Scientist: What surface does this nanobody cover on its target, the bacterial enamine deaminase RidA?

Colleague: A face built from several strands and their neighboring loops. Every structure and binding effect we discuss is a computer prediction, not a measurement.

Scientist: The target sequence is MASKRQVVNIPGLAHRAPIPNGAKIGNMVFSSAISGRDTETDKLPEEPDRQAEALFRNIRTFMKNAGATPDNIAHMTVFLKEEKLRDSINKEWVKMFPDEKDRPARHAVTGELRGGMLFQIELIAVL

The starting nanobody is QVQLVESGGGSVQAGGSLRLSCAASGTTSSIFVMGWFRQAPGKEREGVAALVIESGFKYYADSVKGRFTVSLDNAKNTVYLQMNSLKPEDTALYYCAAVTRVHIEDEGPATQIYWGQGTQVTVSA

A model of the two together, with the target as the first chain:
């Protein structure tokens, strides 16, 4: 029997809990919430634009480690600490998905985020 | 914890229709995706259709687009798969899946996936 799932991780962004950054099952990929922690400095940038840049860099790493590219992303859930922070996500969003006729679905949810996090993104990809 | 119960499988001739149901119970408020996977003998499990509850986004595998429809009855926490124009190639064990969020302190939501026991669909020529 083929493996039911393959773990996908982002080096330097491991959870303390025994939960991977995401999983690949057949042709579908599901991530846990990915943060904007900079894996090179091991810091969470305080400025929104820099935190969003790190977040989208981490998304690219996640997709590469899933054996895919951002073009395979079907849906993102964006967790925002405040509504005004959406602009920082939008800047990175248009860089990653420049063709307005070829973008993933997106759903935004505002709520409490801990530890200086301004954003998190949870994604679904289809290979 | 989430429990999933599938029903509606069976045998049908090519061109026929079946409707699968999957009722979710337990901590169902944590579910953000419900969907269907299938596995034919000797093949890997593949995603067939899925629905993201909050956004209403629907995914279908290319092999079933236009023939299968996924839908949700929120009041009953039940996802359906309407399968029309069935082909012998659709023969498989069909699994319901629920993708849930769990809270990890200081790390935010993480995903877990729950499966039903599967329901057999057999399509004869």
């Amino acid at each position: 029997m083929a493996s039911k799932r393959q773990v996908v991780n982002i080096p330097g962004l491991a959870h303390r809990a025994p939960i991977p950054n995401g999983a690949k099952i057949g042709n579908m990929v599901f991530s846990s919430a990915i943060s904007g922690r900079d894996t090179e400095t091991d810091k969470l940038p305080e400025e929104p634009d820099r935190q969003a840049e790190a977040l989208f860099r981490n998304i690219r790493t996640f997709m590469k480690n899933a054996g895919a590219t951002p073009d395979n992303i079907a849906h993102m859930t964006v967790f925002l600490k405040e509504e005004k922070l959406r602009d920082s996500i939008n800047k990175e969003w248009v860089k990653m998905f420049p063709d307005e006729k070829d973008r993933p679905a997106r759903h935004a949810v505002t709520g409490e985020l801990r530890g200086g996090m301004l954003f998190q993104i949870e994604l679904i990809a289809v290979l | 914890q989430v429990q999933l119960v599938e029903s509606g499988g069976g045998s049908v001739q090519a061109g026929g229709s079946l409707r699968l149901s999957c009722a979710a119970s337990g901590t169902t408020s944590s579910i953000f995706v419900m969907g269907w996977f299938r596995q034919a003998p000797g093949k890997e499990r593949e995603g067939v259709a899925a629905l993201v509850i909050e956004s209403g986004f629907k995914y279908y595998a290319d092999s079933v687009k236009g023939r299968f429809t996924v839908s949700l009855d929120n009041a009953k926490n039940t996802v359906y798969l309407q399968m029309n124009s069935l082909k012998p190639e659709d023969t498989a064990l069909y699994y319901c899946a629920a993708v849930t969020r769990v809270h990890i302190e200081d790390e935010g939501p993480a995903t877990q996936i729950y499966w039903g026991q599967g329901t057999q669909v057999t399509v004869s020529a």

Numbering runs sequentially along each chain, with no antibody scheme. Each variant is compared with the parent sequence, the best so far. What does P109Y in CDR3 do?

Colleague: It is predicted to stabilize the complex and joins the parent sequence. Like proline, tyrosine touches target F79 and makes a backbone hydrogen bond with A33. It also reaches target G111 and L113 and hydrogen-bonds to the E112 backbone, so its longer reach probably helps.

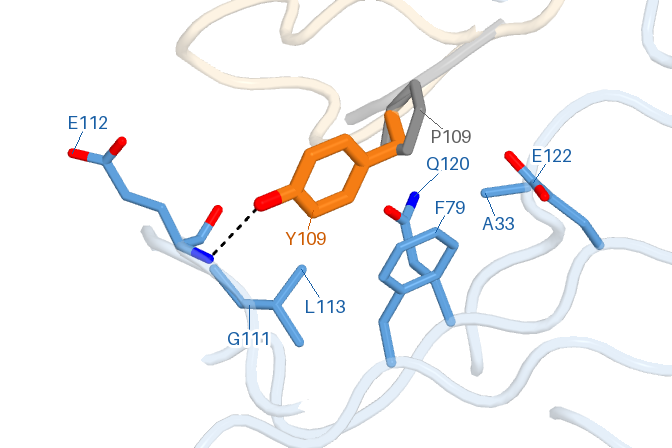
P109Y near target A33, F79 and E112, with the old side chain gray, the new one orange and target residues blue. In every panel, a dashed line is a polar contact in that particular model; a bond that most other predictions lack is treated as absent in the text.

Scientist: And F57Y, in CDR2?

Colleague: Predicted binding is about the same, so phenylalanine stays. Either ring lies against target A74, H75 and A105, and the hydroxyl finds no partner.

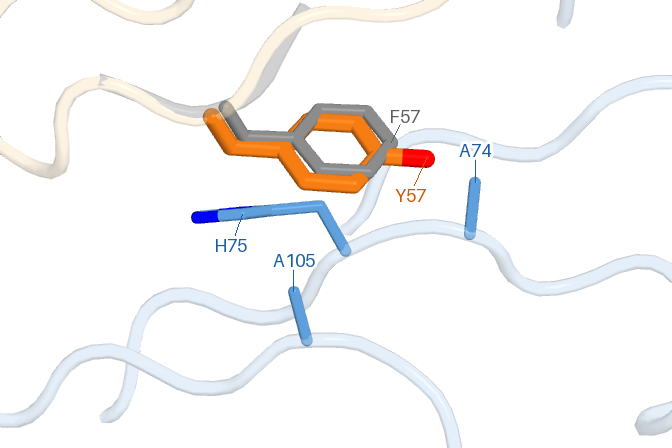
F57Y beside target A74, H75 and A105.

Scientist: What about Y109P/T111I?

Colleague: No clear change is predicted, and the parent sequence stands. Proline gives up tyrosine's extra reach, while isoleucine trades a hydrogen bond to the target's S31 backbone for packing on F30 and S31. A loss and a gain may cancel.

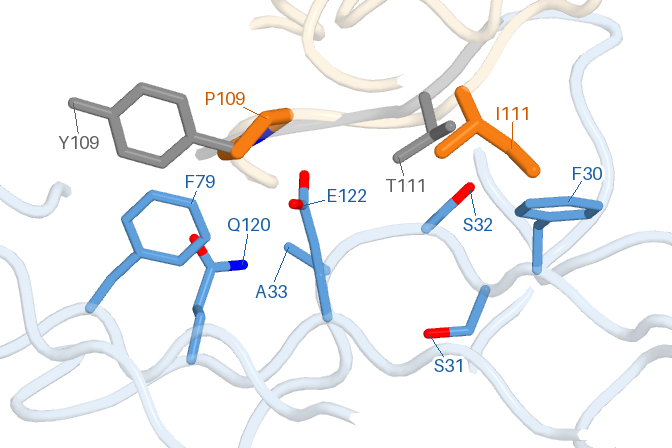
Y109P/T111I near target F30, S31, A33 and F79.

Scientist: How does R101Y/E107R in CDR3 fare?

Colleague: This variant is expected to be a weaker binder and is dropped. Tyrosine loses arginine's salt bridge to target E122 and its packing on F79. The new arginine loses glutamate's hydrogen bonds to target H15, R16 and A17. Either swap could be responsible.

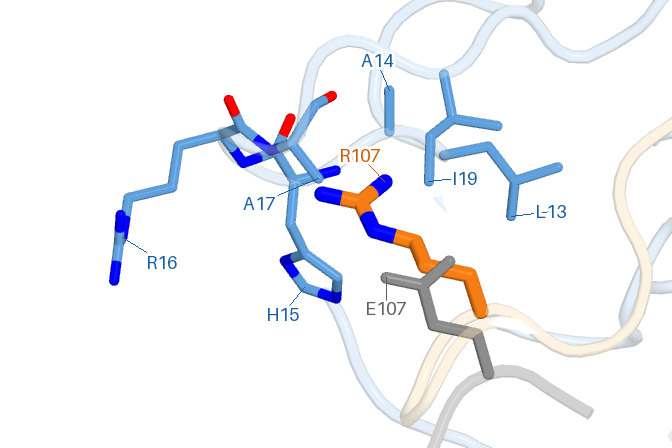
E107R beside target H15, R16 and A17.

Scientist: And F32R/E107D, spanning CDR1 and CDR3?

Colleague: The pair is predicted to stabilize the complex, and both carry forward. Phenylalanine merely rested against target E122, whereas arginine adds a salt bridge there and a hydrogen bond to the S31 backbone. The shorter aspartate keeps its bond to the target's R16 backbone but loses those to H15 and A17. Charge pairing is a plausible cause, though neither swap is isolated.

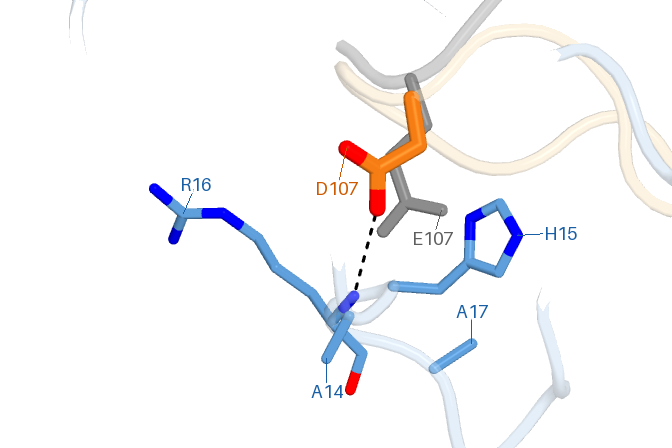
E107D beside target H15, R16 and A17.

Scientist: What happens with E54L/A110S?

Colleague: We expect a weaker binder, so neither is kept. In CDR2, residue 54 only grazes target T77 and H107 either way, and in CDR3 serine touches target I19 as alanine did. Elsewhere, binder R32 loses its salt bridge to E122, which may matter more.

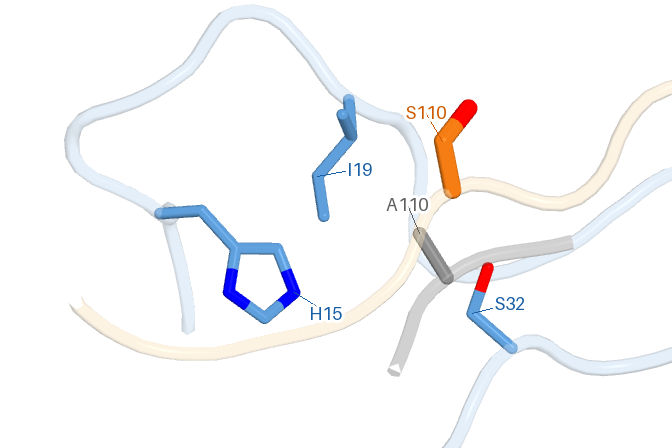
A110S near target H15 and I19.

Scientist: And E54L alone?

Colleague: It too is predicted to destabilize the complex and is discarded. Leucine gains packing on target H107, but binder R32 and Y109 lose hydrogen bonds to the target's backbone. The cost seems indirect, since the local contacts don't explain it.

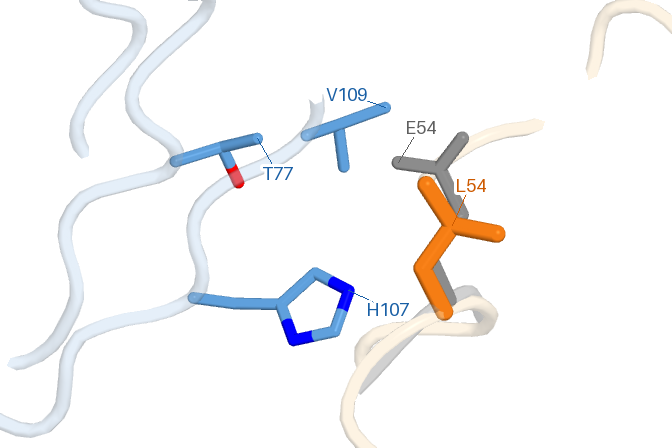
E54L near target T77, H107 and V109.

Scientist: What does G108D do in CDR3?

Colleague: It leaves predicted stability essentially unchanged and isn't adopted. Glycine made little contact, and aspartate hydrogen-bonds to target H15. However, binder D107 loses its bond to the R16 backbone as it finds other partners, so the loop may simply be exchanging contacts.

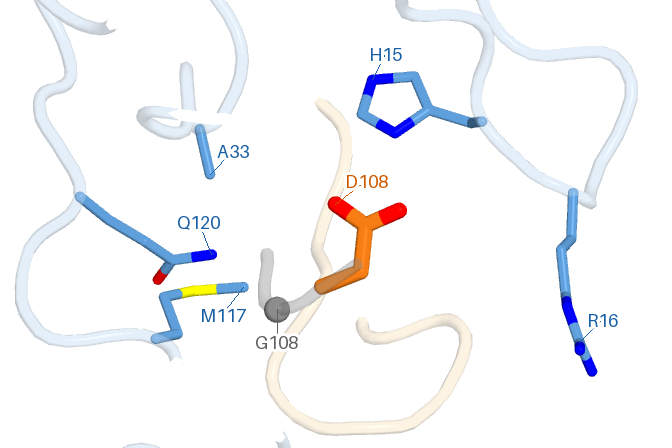
G108D near target H15 and R16.

Scientist: How about F57Y in the current parent sequence?

Colleague: Again the prediction hardly moves, and phenylalanine remains. Tyrosine still covers target H75 and A105, though no longer A74.

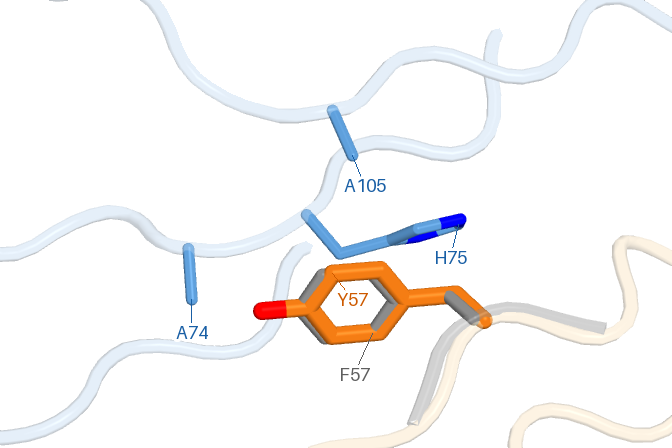
F57Y with target A74, H75 and A105.

Scientist: And F57L/A110Y?

Colleague: That combination is predicted to destabilize the complex and is set aside. Leucine scarcely reaches the patch around target H75 that the ring covered. Tyrosine keeps alanine's contact with target I19 and adds a hydrogen bond to H15. Lost aromatic packing may outweigh that, but the swaps aren't separated.

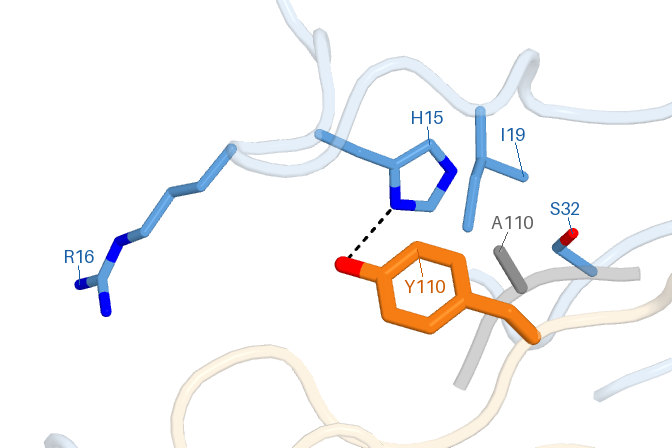
A110Y near target H15 and I19.

Scientist: What comes of R101L?

Colleague: A weaker binder is expected, so arginine stays. Leucine still touches target F79 and E122 but cannot form the salt bridge, and apparently nothing makes up for it.

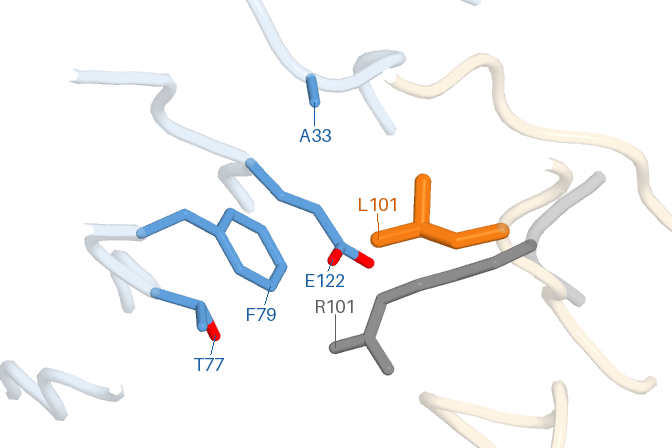
R101L beside target F79 and E122.

Scientist: And F57Y/R101Q?

Colleague: This variant is predicted to destabilize the complex sharply and is rejected. Tyrosine preserves the ring's contacts. Glutamine replaces the salt bridge to target E122 with a hydrogen bond and leaves F79, while binder R32 also loses packing on E122. Since F57Y alone looks neutral, glutamine is the likelier cause.

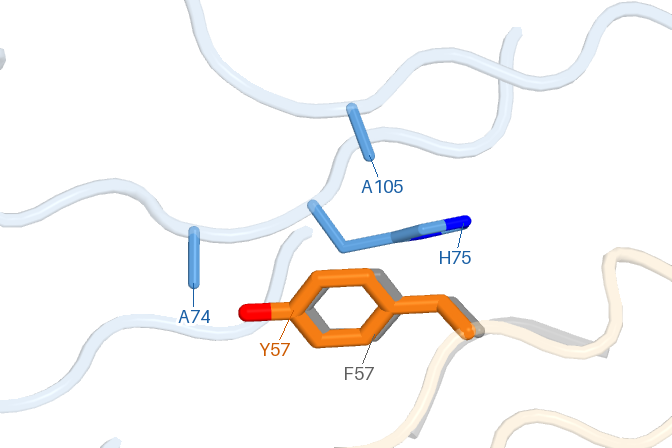
F57Y against target A74, H75 and A105.

Scientist: What about R101I/G108D?

Colleague: Together they are expected to make a stronger binder, and both enter the parent sequence. Isoleucine gives up the salt bridge and packs on target S32 and E122, while aspartate hydrogen-bonds to target H15 and the R16 backbone. The pose shifts, bringing binder V33 onto target I124 and binder D107 to S35. The new fit may compensate for the lost charge pair, but neither swap can take sole credit.

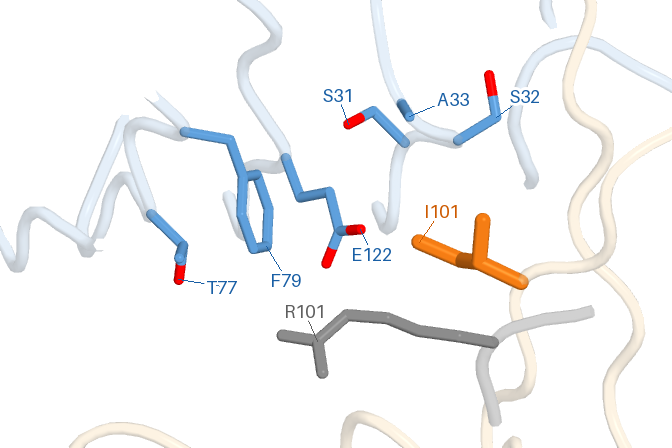
R101I near target S32, F79 and E122.

Scientist: And T111I by itself?

Colleague: It is predicted to stabilize the complex and is carried forward. Threonine touched target G22 and hydrogen-bonded to the S31 and S32 backbone. Isoleucine packs against all three, plus P20 and F30, suggesting that this pocket prefers nonpolar bulk.

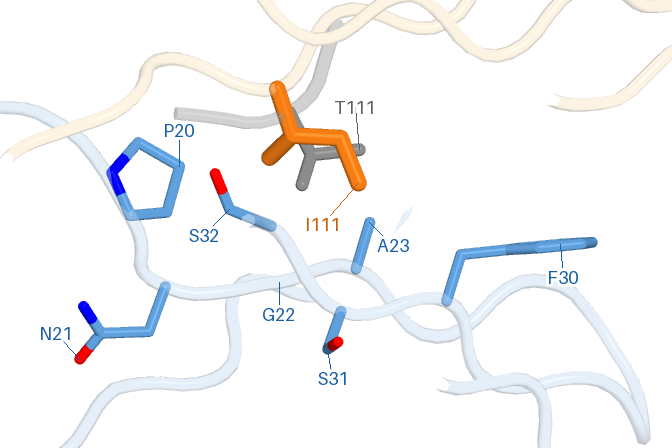
T111I among target P20, G22, F30, S31 and S32.

Scientist: How does V99Y, early in CDR3, turn out?

Colleague: The prediction is for a much weaker binder, so valine stays. Tyrosine keeps the contact with target F30 and adds a hydrogen bond to the S31 backbone. Yet binder I101 leaves target S32 and binder D107 leaves S35, so the large ring may displace the loop.

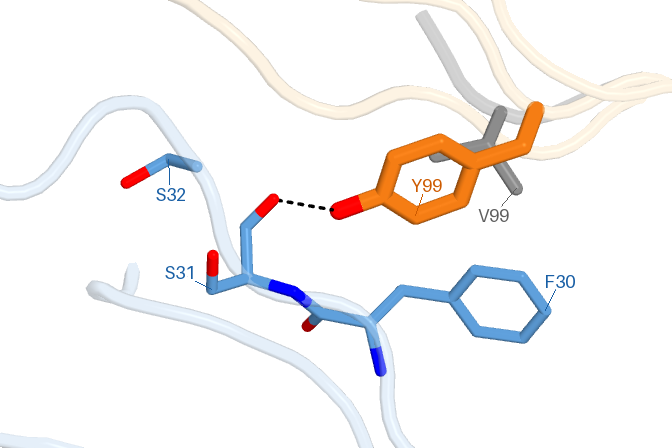
V99Y beside target F30, S31 and S32.

Scientist: And I111Q?

Colleague: It is predicted to destabilize the complex greatly and isn't kept. Glutamine holds on to target S31 and S32 but loses P20, G22 and F30, consistent with a polar amide suiting that pocket poorly.

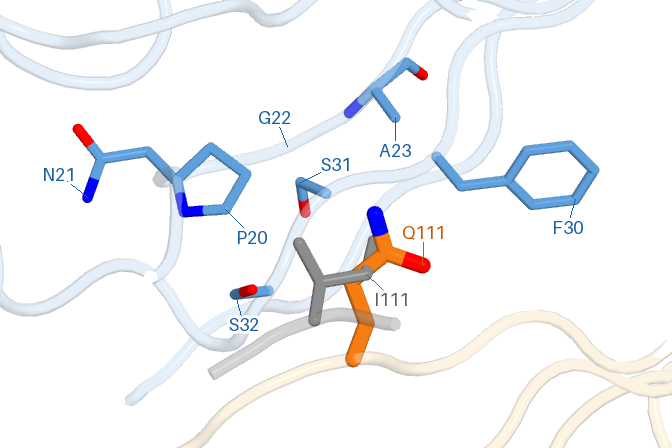
I111Q among target P20, G22, F30, S31 and S32.

Scientist: What about R32Y/S55L, in CDR1 and CDR2?

Colleague: A far weaker binder is expected, and the pair is dropped. Tyrosine cannot reproduce arginine's salt bridge to target E122, nor leucine the serine hydroxyl's hydrogen bonding, which may cost the bond to H75. The model cannot place this variant reliably, so its contacts are unknown.

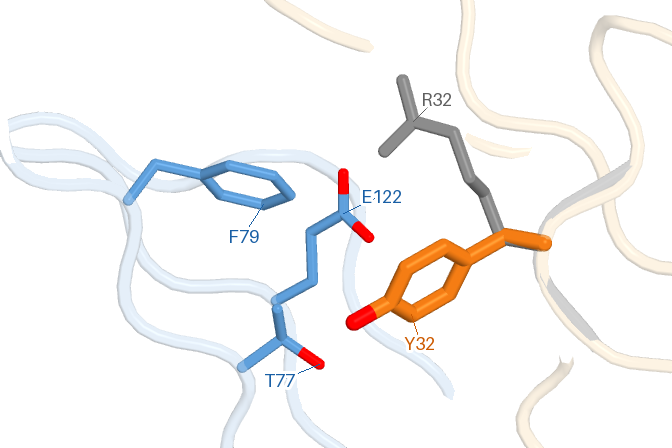
R32Y near target T77, F79 and E122, with the variant laid onto the earlier design's pose.

Scientist: And D108L/I113V in CDR3?

Colleague: Predicted binding is comparable, so the parent sequence stands. Aspartate by now only brushes target R16, and leucine packs against it. Valine touches target I25 just as isoleucine does.

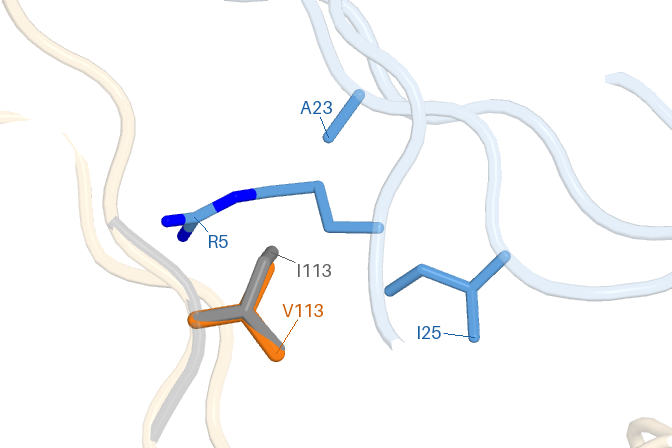
I113V near target A23 and I25.

Scientist: Which design comes out best overall?

Colleague: The one carrying F32R/R101I/E107D/G108D/P109Y/T111I, expected to be a far stronger binder than the start, with a confidently modelled interface. Its sequence is QVQLVESGGGSVQAGGSLRLSCAASGTTSSIRVMGWFRQAPGKEREGVAALVIESGFKYYADSVKGRFTVSLDNAKNTVYLQMNSLKPEDTALYYCAAVTIVHIEDDDYAIQIYWGQGTQVTVSA

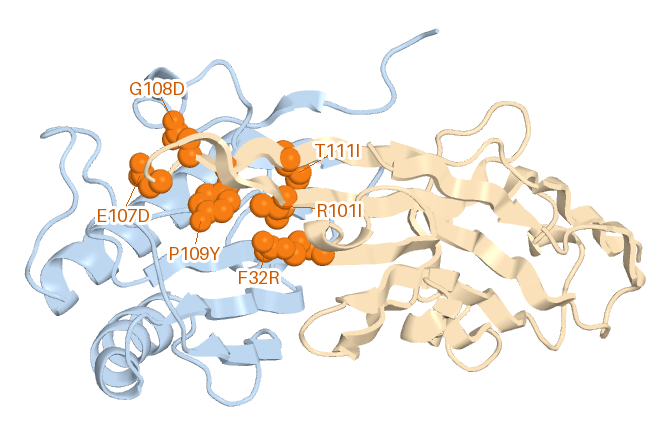
The final complex, with the target pale blue, the binder pale orange and side chains that differ from the start as orange spheres.

Scientist: So what does this target want from a binder?

Colleague: The predictions favor nonpolar packing around target F30, supplied by binder I111, a compact V99 and framework F37. They favor tyrosine at binder 109 near target A33, and an aromatic ring at 57 over target H75, which binder S55 hydrogen-bonds. Charges pair up too: binder R32 with target E122, and binder D107 with target R37. Isoleucine at binder 101 is favored alongside D108 in the shifted pose, while 108 and 113 otherwise seem tolerant.

The predictions argue against tyrosine at binder 99, glutamine at 111, leucine at 54, and leucine or probably glutamine in place of R101. An added hydrogen bond does not appear to pay when neighboring residues lose their contacts.